The target was the Fe2+ or Zn2+ uptake regulation protein from Sphingomonas.

Target sequence: MARRRAGALAERIVALLAQAPGPLGGLELVERLRDGGDPAAPSLVFRALRQLVDAGKVQKLLLARGYLLRDGDQPLYLHCRHCGAILVAPGEAVRAAVEAAAGRAGFRTHRIFAELPGCCADCARKRDRRGPVP

Starting minibinder sequence: MKELEFKIIRSKNSKRKFTIAWFRLDDLFFILVFYKNKDLRVFIYPEGEKEGLKEVEKLVKEE

Folding the sequences together gives this model.
Amino acid sequence: MARRRAGALAERIVALLAQAPGPLGGLELVERLRDGGDPAAPSLVFRALRQLVDAGKVQKLLLARGYLLRDGDQPLYLHCRHCGAILVAPGEAVRAAVEAAAGRAGFRTHRIFAELPGCCADCARKRDRRGPVP
Amino acid sequence: MKELEFKIIRSKNSKRKFTIAWFRLDDLFFILVFYKNKDLRVFIYPEGEKEGLKEVEKLVKEE
């Protein structure tokens, strides 16, 4: 009974995340489930999200405040602080730097992901145009 | 051989103990968040170490 409901909810969450062009927040997922005709209490949604994260199926971004399906690669998530855009870049250089530092401490890493706050190109251009105006 | 600077923070909601370590490479400040055998979460700040560490500590405490 509870096991069946939890499995179905997890499948719906994964489907919503797969269809989204970027990360979805927990409350946004609650709303989309309701709008899709399969409402669930917020506490159940957040519990399912935690289980999906612990199982490695979903990735929680703390700076971006949202959830994505776990990517097999080690992505670098770029978060524009001005407009909120999320861009994904290859993270090989980040992985190499972190593995080197972690290796010196004797820590073995299996998988990493990274979040980097910054300013996207569009916001940077707007700032540059406004900056030269004395 | 340089050791990582680190601290341990207990989160408010889950009561999990996270290890937060950091280092500089070039002009970037890397903050690593460890919890047991889970994936390593990395935060990269192109500016000021104090601002990034304070922000990450706040986020981890709310876990």

All structures and outcomes here were computed, so each verdict reflects a predicted interface rather than a measured affinity.

## Mutant 1

Changing the binder's Lys38 to Gly, Leu40 to Val and Arg41 to Asn, all in its fourth strand, was predicted to make it bind far more tightly. Where Lys38 had lacked a stable partner, Gly38 formed a backbone hydrogen bond with target His110, extending the pairing between binder and target strands. Val40 gave up contact with target Ile112 but kept the backbone bonds to target Arg111 and Phe113.

Arg41 had rested against target Leu62 and Phe113, whereas the shorter, neutral Asn41 hydrogen-bonded to target Gln59 and the backbone of target Lys60. The added hydrogen bonds plausibly explained the gain, though no substitution was tested alone. This mutant became the current lead.

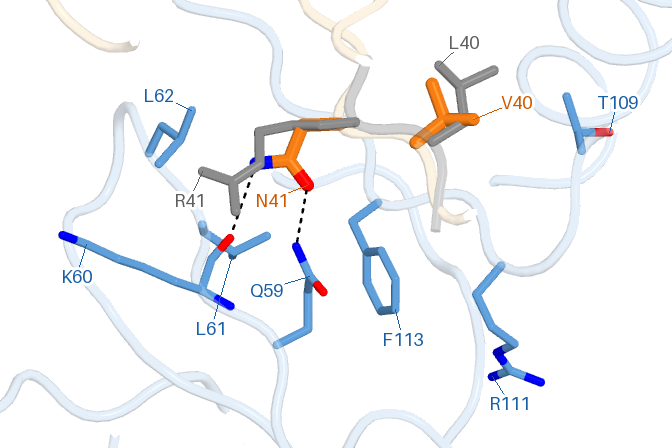
Leu40 to Val and Arg41 to Asn, with old side chains in gray, new ones in orange and target residues, including Gln59, Lys60 and Phe113, in blue. The close-ups each come from a single predicted structure, whose polar contacts are dashed; the discussion ignores those that don't recur across predictions.

## Mutant 2

With Leu4 to Arg, Arg16 to Lys and Val42 to Trp, the binder scored far below the current lead. It could not be placed reliably on the target, so its new contacts were unknown. Val42 had fitted against target Val98, Ile112 and Ala114, where an indole ring may have lacked room. Arg4 also put a charge where leucine had met the nonpolar target residues Ala105 and Phe107.

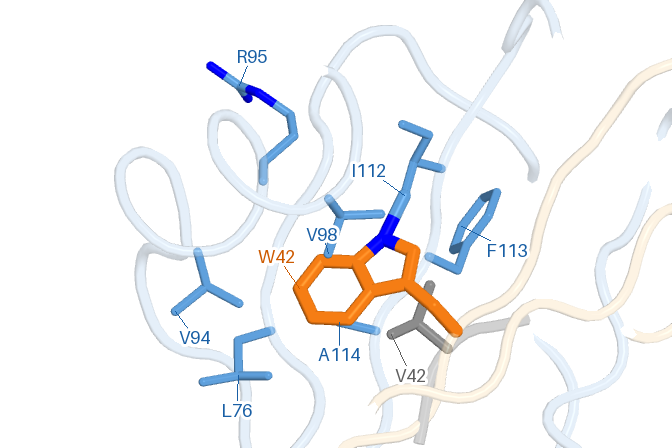
Val42 to Trp, near target Val98, Ile112 and Ala114.

## Mutant 3

The predicted effect of Phe34 to Leu, Gly38 to Glu and Ile44 to Trp was strongly negative. Leu34, in the third strand, still touched target Phe107, and Glu38 gained a salt bridge to target Arg108. Farther along the fourth strand, however, Trp44 lost isoleucine's contact with target Val94 and its backbone bond to target Glu115. The bulky ring may have pried the paired strands apart.

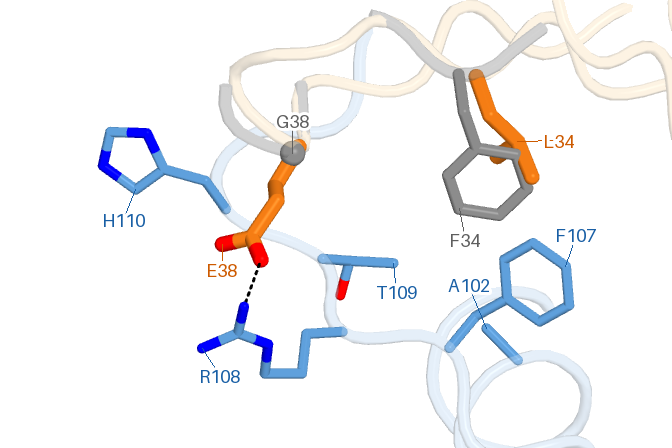
Gly38 to Glu and Phe34 to Leu, beside target Phe107, Arg108 and His110.

## Mutant 4

Together, Phe23 to His, Gly38 to Tyr and Glu63 to Ser were expected to reduce affinity. His23, in the second strand, stayed against target Ala101, and Tyr38 added packing on target Arg108 and Thr109. At the binder's C terminus, Ser63 lost both the salt bridge to target Lys60 and the contact with target Leu62. Binder Asn41 also lost its hydrogen bonds, and these losses may have outweighed the added packing.

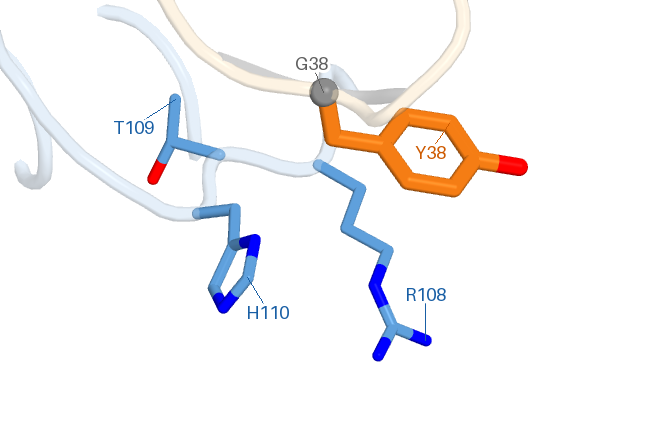
Gly38 to Tyr, beside target Arg108, Thr109 and His110.

## Mutant 5

The mutant carrying Phe23 to Leu, Glu62 to Ile and Glu63 to Asp was predicted to bind more weakly. Leu23 hardly reached target Ala101, which the phenyl ring had covered. Binder position 62, in the helix, made no lasting contact before or after. Asp63 preserved the salt bridge to target Lys60 but no longer lay against target Leu62, suggesting that reduced nonpolar contact was the cost.

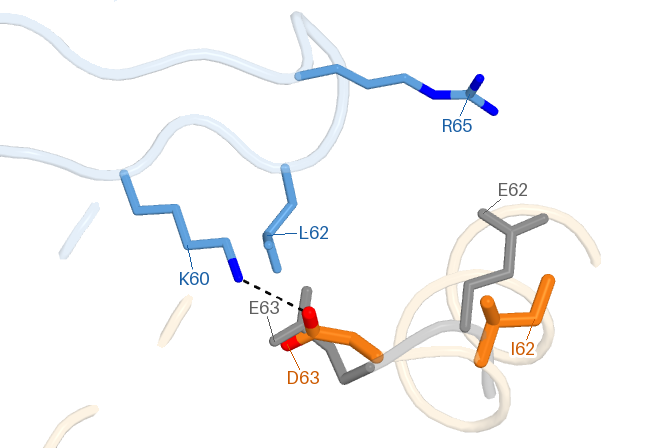
Glu63 to Asp and Glu62 to Ile, near target Lys60, Leu62 and Arg65.

## Mutant 6

The combination of Ile9 to Val, Val42 to Ala and Glu63 to Leu was expected to enhance affinity. Binder position 9, in the first strand, had no steady partner on the target. Ala42 no longer reached target Val98 or Ile112, yet kept its contact with target Ala114 and its backbone bonds to target Phe113 and Glu115.

Binder Leu63 surrendered the salt bridge to target Lys60 while still packing against target Leu62. Since serine and aspartate had both lost that packing, it seemed to matter more than charge, although the credit could not be divided among the substitutions. All three were carried forward in the new current lead.

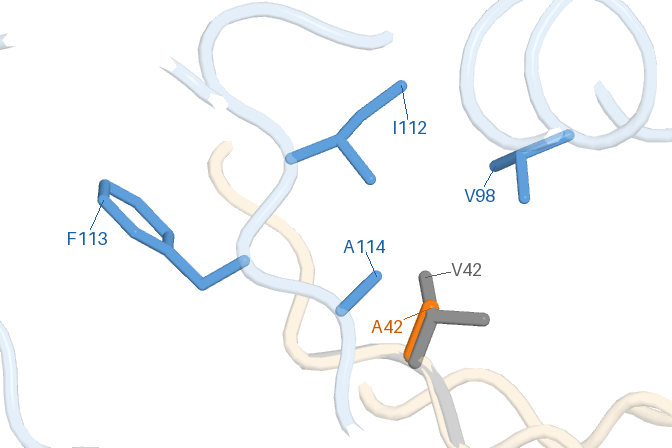
Val42 to Ala, with target Val98, Ile112, Phe113 and Ala114.

## Mutant 7

Leu4 to Trp, Ile44 to Asn and Tyr45 to Trp gave a mutant that scored far below the current lead. Trp4, in a loop, exchanged target Phe107 for Ala101 and Ala102, while Trp45 kept target Pro117 and added target Leu63. Asn44 lost the contact with target Val94 and the backbone bond to target Glu115. A polar amide was probably a poor match for this aliphatic site.

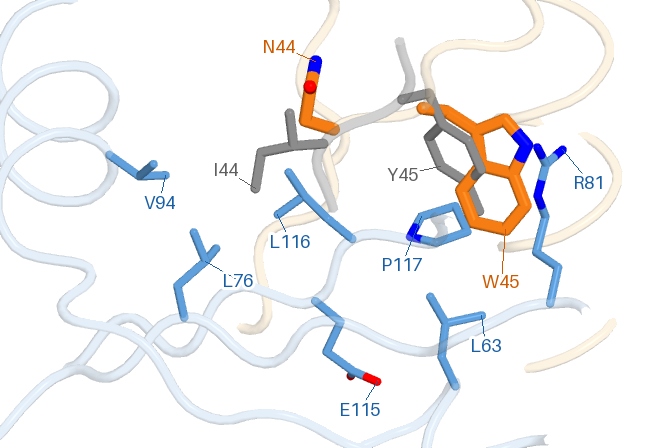
Ile44 to Asn and Tyr45 to Trp, near target Val94, Glu115, Leu116 and Pro117.

## Mutant 8

Lys12 to Glu, Leu25 to Phe and Ile44 to Val left predicted affinity about the same. Val44, β-branched and nonpolar like isoleucine, preserved the packing on target Val94 and Leu116 and the bond to target Glu115. Phe25 settled against target Ala97, which leucine had only grazed, and binder loop position 12 stayed unengaged. The current lead was retained.

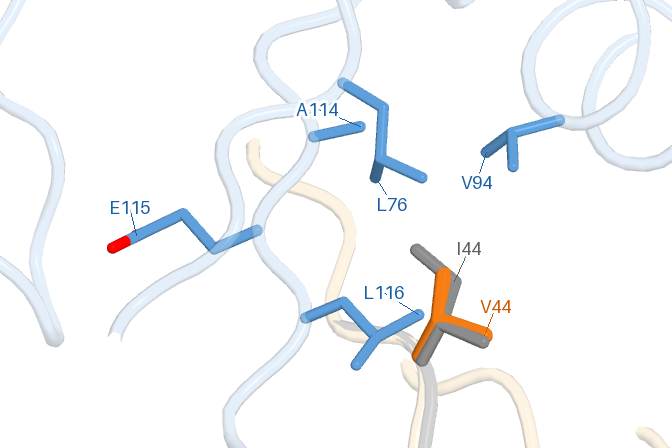
Ile44 to Val, with target Val94, Glu115 and Leu116.

## Mutant 9

A binder with Glu3 to Pro, Asn13 to Lys and Ile44 to Val was predicted to bind far more weakly. Val44 again kept its contacts, and neither loop position, 3 or 13, engaged the target before or after, so local contacts did not explain the result. Elsewhere, binder Arg16 lost its salt bridge to target Asp54, and binder Asn37 its hydrogen bond to target His110. The loop substitutions may have acted indirectly.

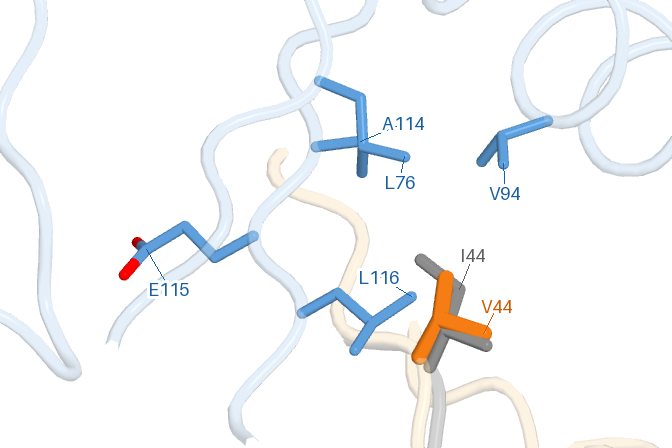
Ile44 to Val, among target Leu76, Val94 and Leu116.

## Mutant 10

For Phe30 to Tyr, Ile44 to Val and Pro46 to Leu, the predicted effect was roughly neutral. Tyr30, in the third strand, held on to target Ala97 but lost target Val98. Val44 behaved as before, and Leu46, in the following loop, leaned on target Leu116, which proline had only brushed. Small gains and losses may have cancelled, and none of these substitutions was kept.

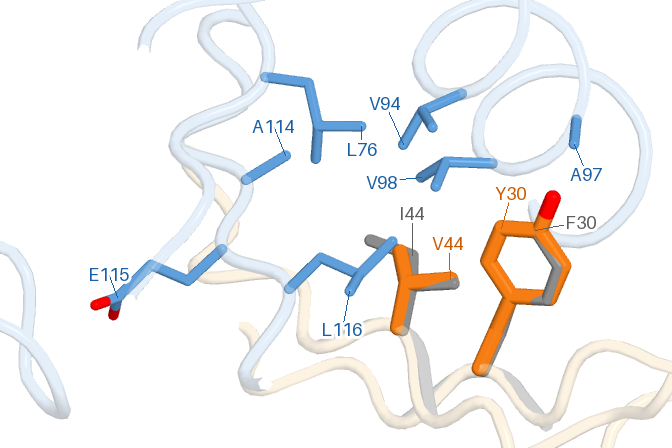
Ile44 to Val and Phe30 to Tyr, near target Val94, Ala97, Val98 and Leu116.

## Mutant 11

Lys15 to Gly, combined with Phe30 to Tyr and Ile44 to Val, was expected to reduce affinity sharply. Tyr30 and Val44 made the same contacts as in the preceding mutant, pointing to Gly15, though Leu46 was also absent. Binder position 15 had no stable target contact in either form, but flexible glycine may have loosened the second strand. Consistent with this, its neighbor Arg16 lost the salt bridge to target Asp54.

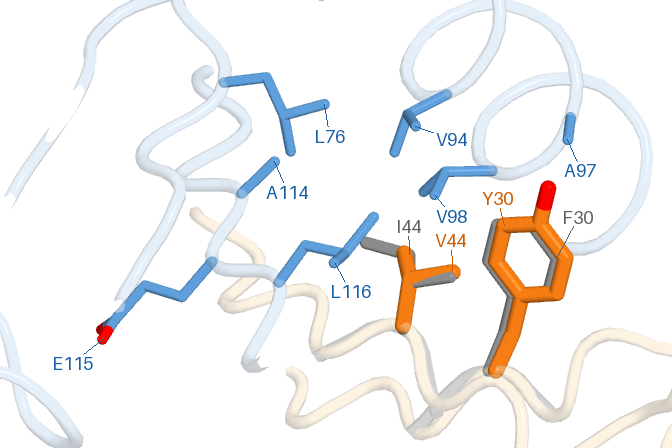
Ile44 to Val and Phe30 to Tyr, with target Ala97, Val98, Glu115 and Leu116.

## Mutant 12

After Phe23 to Tyr, Phe34 to Asp and Asn37 to Gln, the binder scored far below the current lead. Tyr23 added a hydrogen bond to the backbone of target Ala97, but Gln37 lost asparagine's bond to target His110. Phe34 had spanned target Ala102 and Phe107, whereas Asp34 reached only the latter. Placing a carboxylate against this nonpolar patch probably carried a desolvation cost.

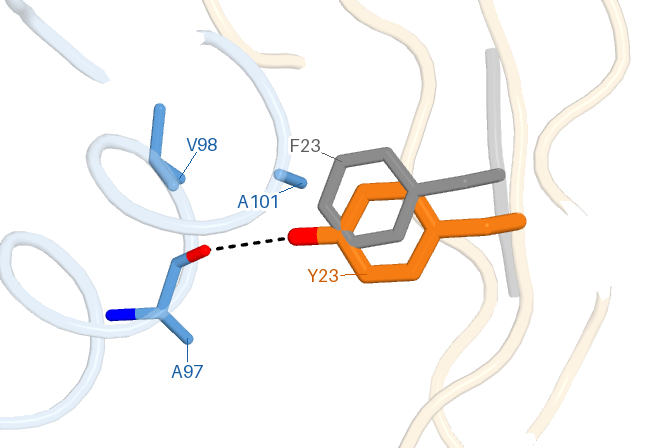
Phe23 to Tyr, beside target Ala97, Val98 and Ala101.

## Mutant 13

The predicted effect of Asn41 to Val, Tyr45 to Val and Leu59 to Val was large and negative. Val41 still touched target Leu62 but, lacking an amide side chain, lost the hydrogen bonds to target Gln59 and Lys60. Val45 remained on target Pro117, while Val59, in the helix, kept target Leu62 and lost target Leu63. Both the missing polar bonds and the thinner packing may have contributed.

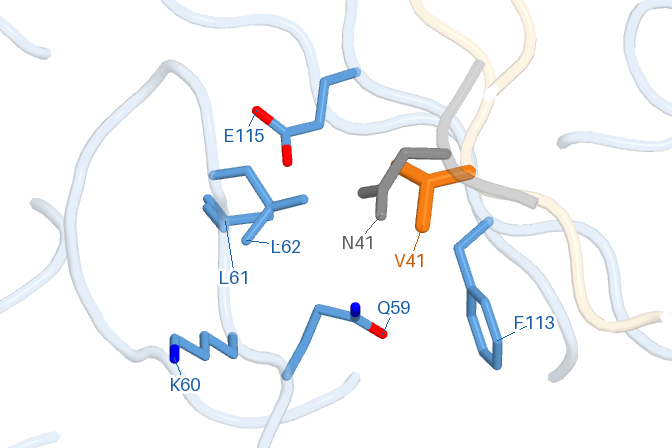
Asn41 to Val, near target Gln59, Lys60 and Leu62.

## Mutant 14

With Leu4 to Ile, Phe23 to Ser and Leu32 to Ile, the mutant was predicted to bind much more weakly. No trustworthy model of the complex emerged. In the current lead, Leu4 had covered target Ala105 and Phe107, Phe23 target Ala101, and Leu32 target Val98. Removing a ring while reshaping both leucines may have spoiled the fit along the target helix.

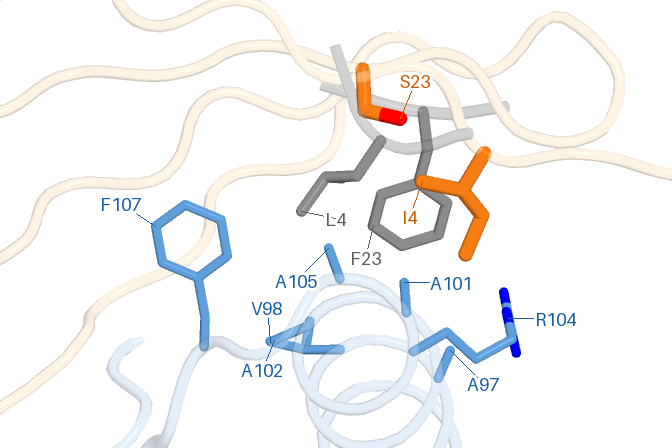
Leu4 to Ile and Phe23 to Ser, laid onto the earlier design's pose near target Ala101, Ala105 and Phe107.

## Mutant 15

Phe30 to Ile, Phe34 to Ala and Asn37 to Tyr were expected to reduce affinity greatly. Ile30 lost target Ala97 and only skimmed target Val98, and Ala34 kept target Phe107 but not Ala102. Tyr37 scarcely met target His110, to which asparagine had been hydrogen-bonded. The smaller side chains at binder positions 30 and 34 probably left the target helix poorly covered.

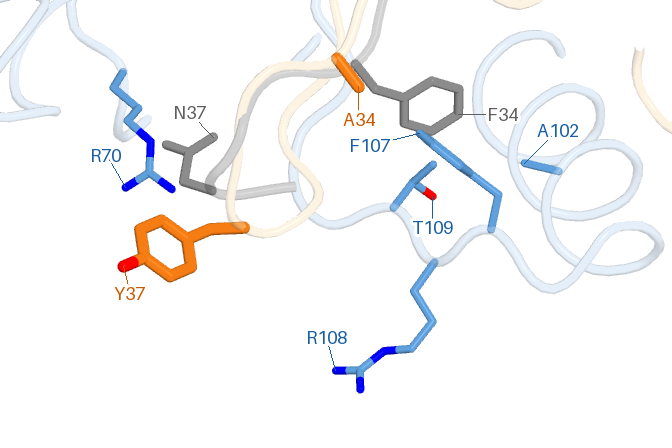
Asn37 to Tyr and Phe34 to Ala, near target Ala102, Phe107 and Arg108.

## Mutant 16

The mutant with Val40 to Leu, Asn41 to Phe and Ala42 to Val scored far below the current lead. Leu40 and Val42 restored starting residues and kept their backbone bonds, and Val42 regained target Val98 and Ile112. Phe41 lay against target Leu62 and Phe113, as the original arginine had, without asparagine's hydrogen bonds. Extra bulk along this strand apparently could not replace those bonds.

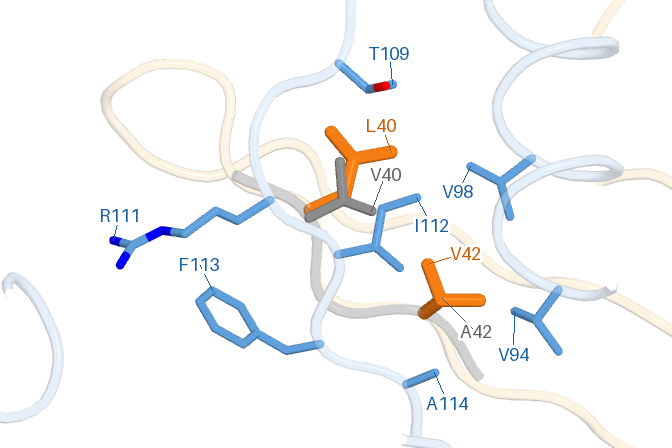
Ala42 to Val and Val40 to Leu, with target Val98, Thr109, Ile112 and Ala114.

## Mutant 17

Introducing Asp39 to Tyr, Ile44 to Tyr and Leu59 to Phe had a strongly negative predicted effect. The binder's position was too uncertain to assign contacts. Asp39 had formed a salt bridge with target Arg70, which tyrosine could not reproduce, and had lain against target Arg111 and Phe113. Tyr44 may also have been too large for the site beside target Val94, and Phe59 may have crowded target Leu62 and Leu63.

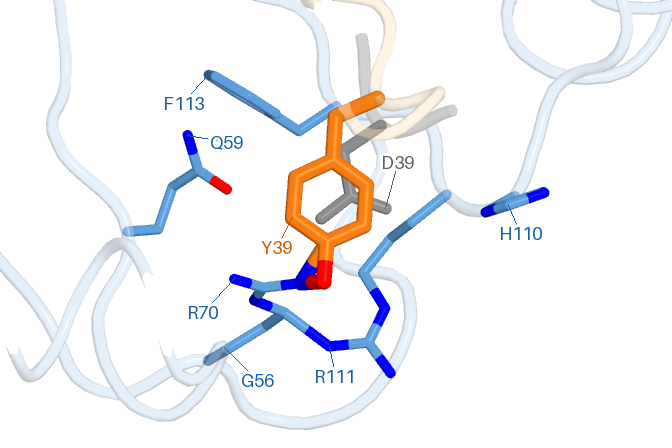
Asp39 to Tyr, near target Arg70, Arg111 and Phe113.

## What the target favored

The best design overall was mutant 6, predicted to bind far more tightly than the start. It carried Ile9 to Val, Lys38 to Gly, Leu40 to Val, Arg41 to Asn, Val42 to Ala and Glu63 to Leu.

Final sequence: MKELEFKIVRSKNSKRKFTIAWFRLDDLFFILVFYKNGDVNAFIYPEGEKEGLKEVEKLVKEL

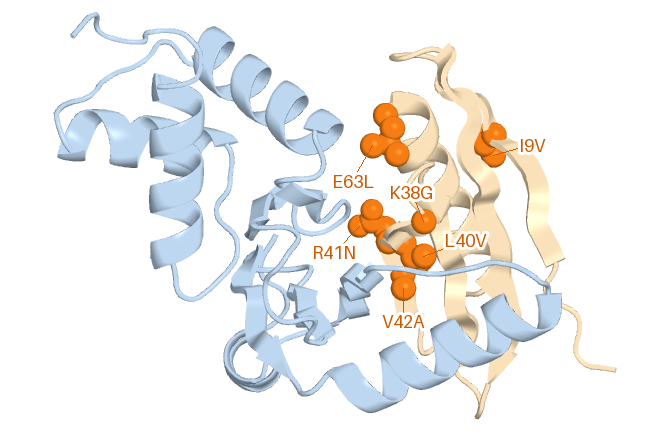
The whole final complex, with the target in pale blue, the binder in pale orange and side chains that differ from the start as orange spheres.

The predictions favored a binder strand, residues 38 to 44, paired through its backbone with the target from His110 to Glu115. Compact residues suited this strand: Gly38, Val40 and Ala42, with Asp39 facing target Arg70 and Asn41 bonding to target Gln59 and Lys60. Binder position 44 suited isoleucine, and apparently valine, against target Val94 and Leu116.

Nonpolar contacts flanked the strand. Binder Leu4, Phe23, Phe30, Leu32 and Phe34 covered the target surface from Ala97 to Phe107, while binder Phe43, Leu59 and Leu63 gathered around target Leu62. The better-scoring designs also linked binder Arg16 to target Asp54 and binder Asn37 to target His110.

Because substitutions always came in groups, preferences at single positions remained inferences. Within that limit, the predictions argued against large side chains at binder positions 38 and 42, aromatic or polar ones at 44, nonpolar ones at 41, loss of the phenyl rings at 23 and 34, and glycine at 15. They favored intact strand pairing and closely fitted nonpolar packing over added bulk or extra salt bridges.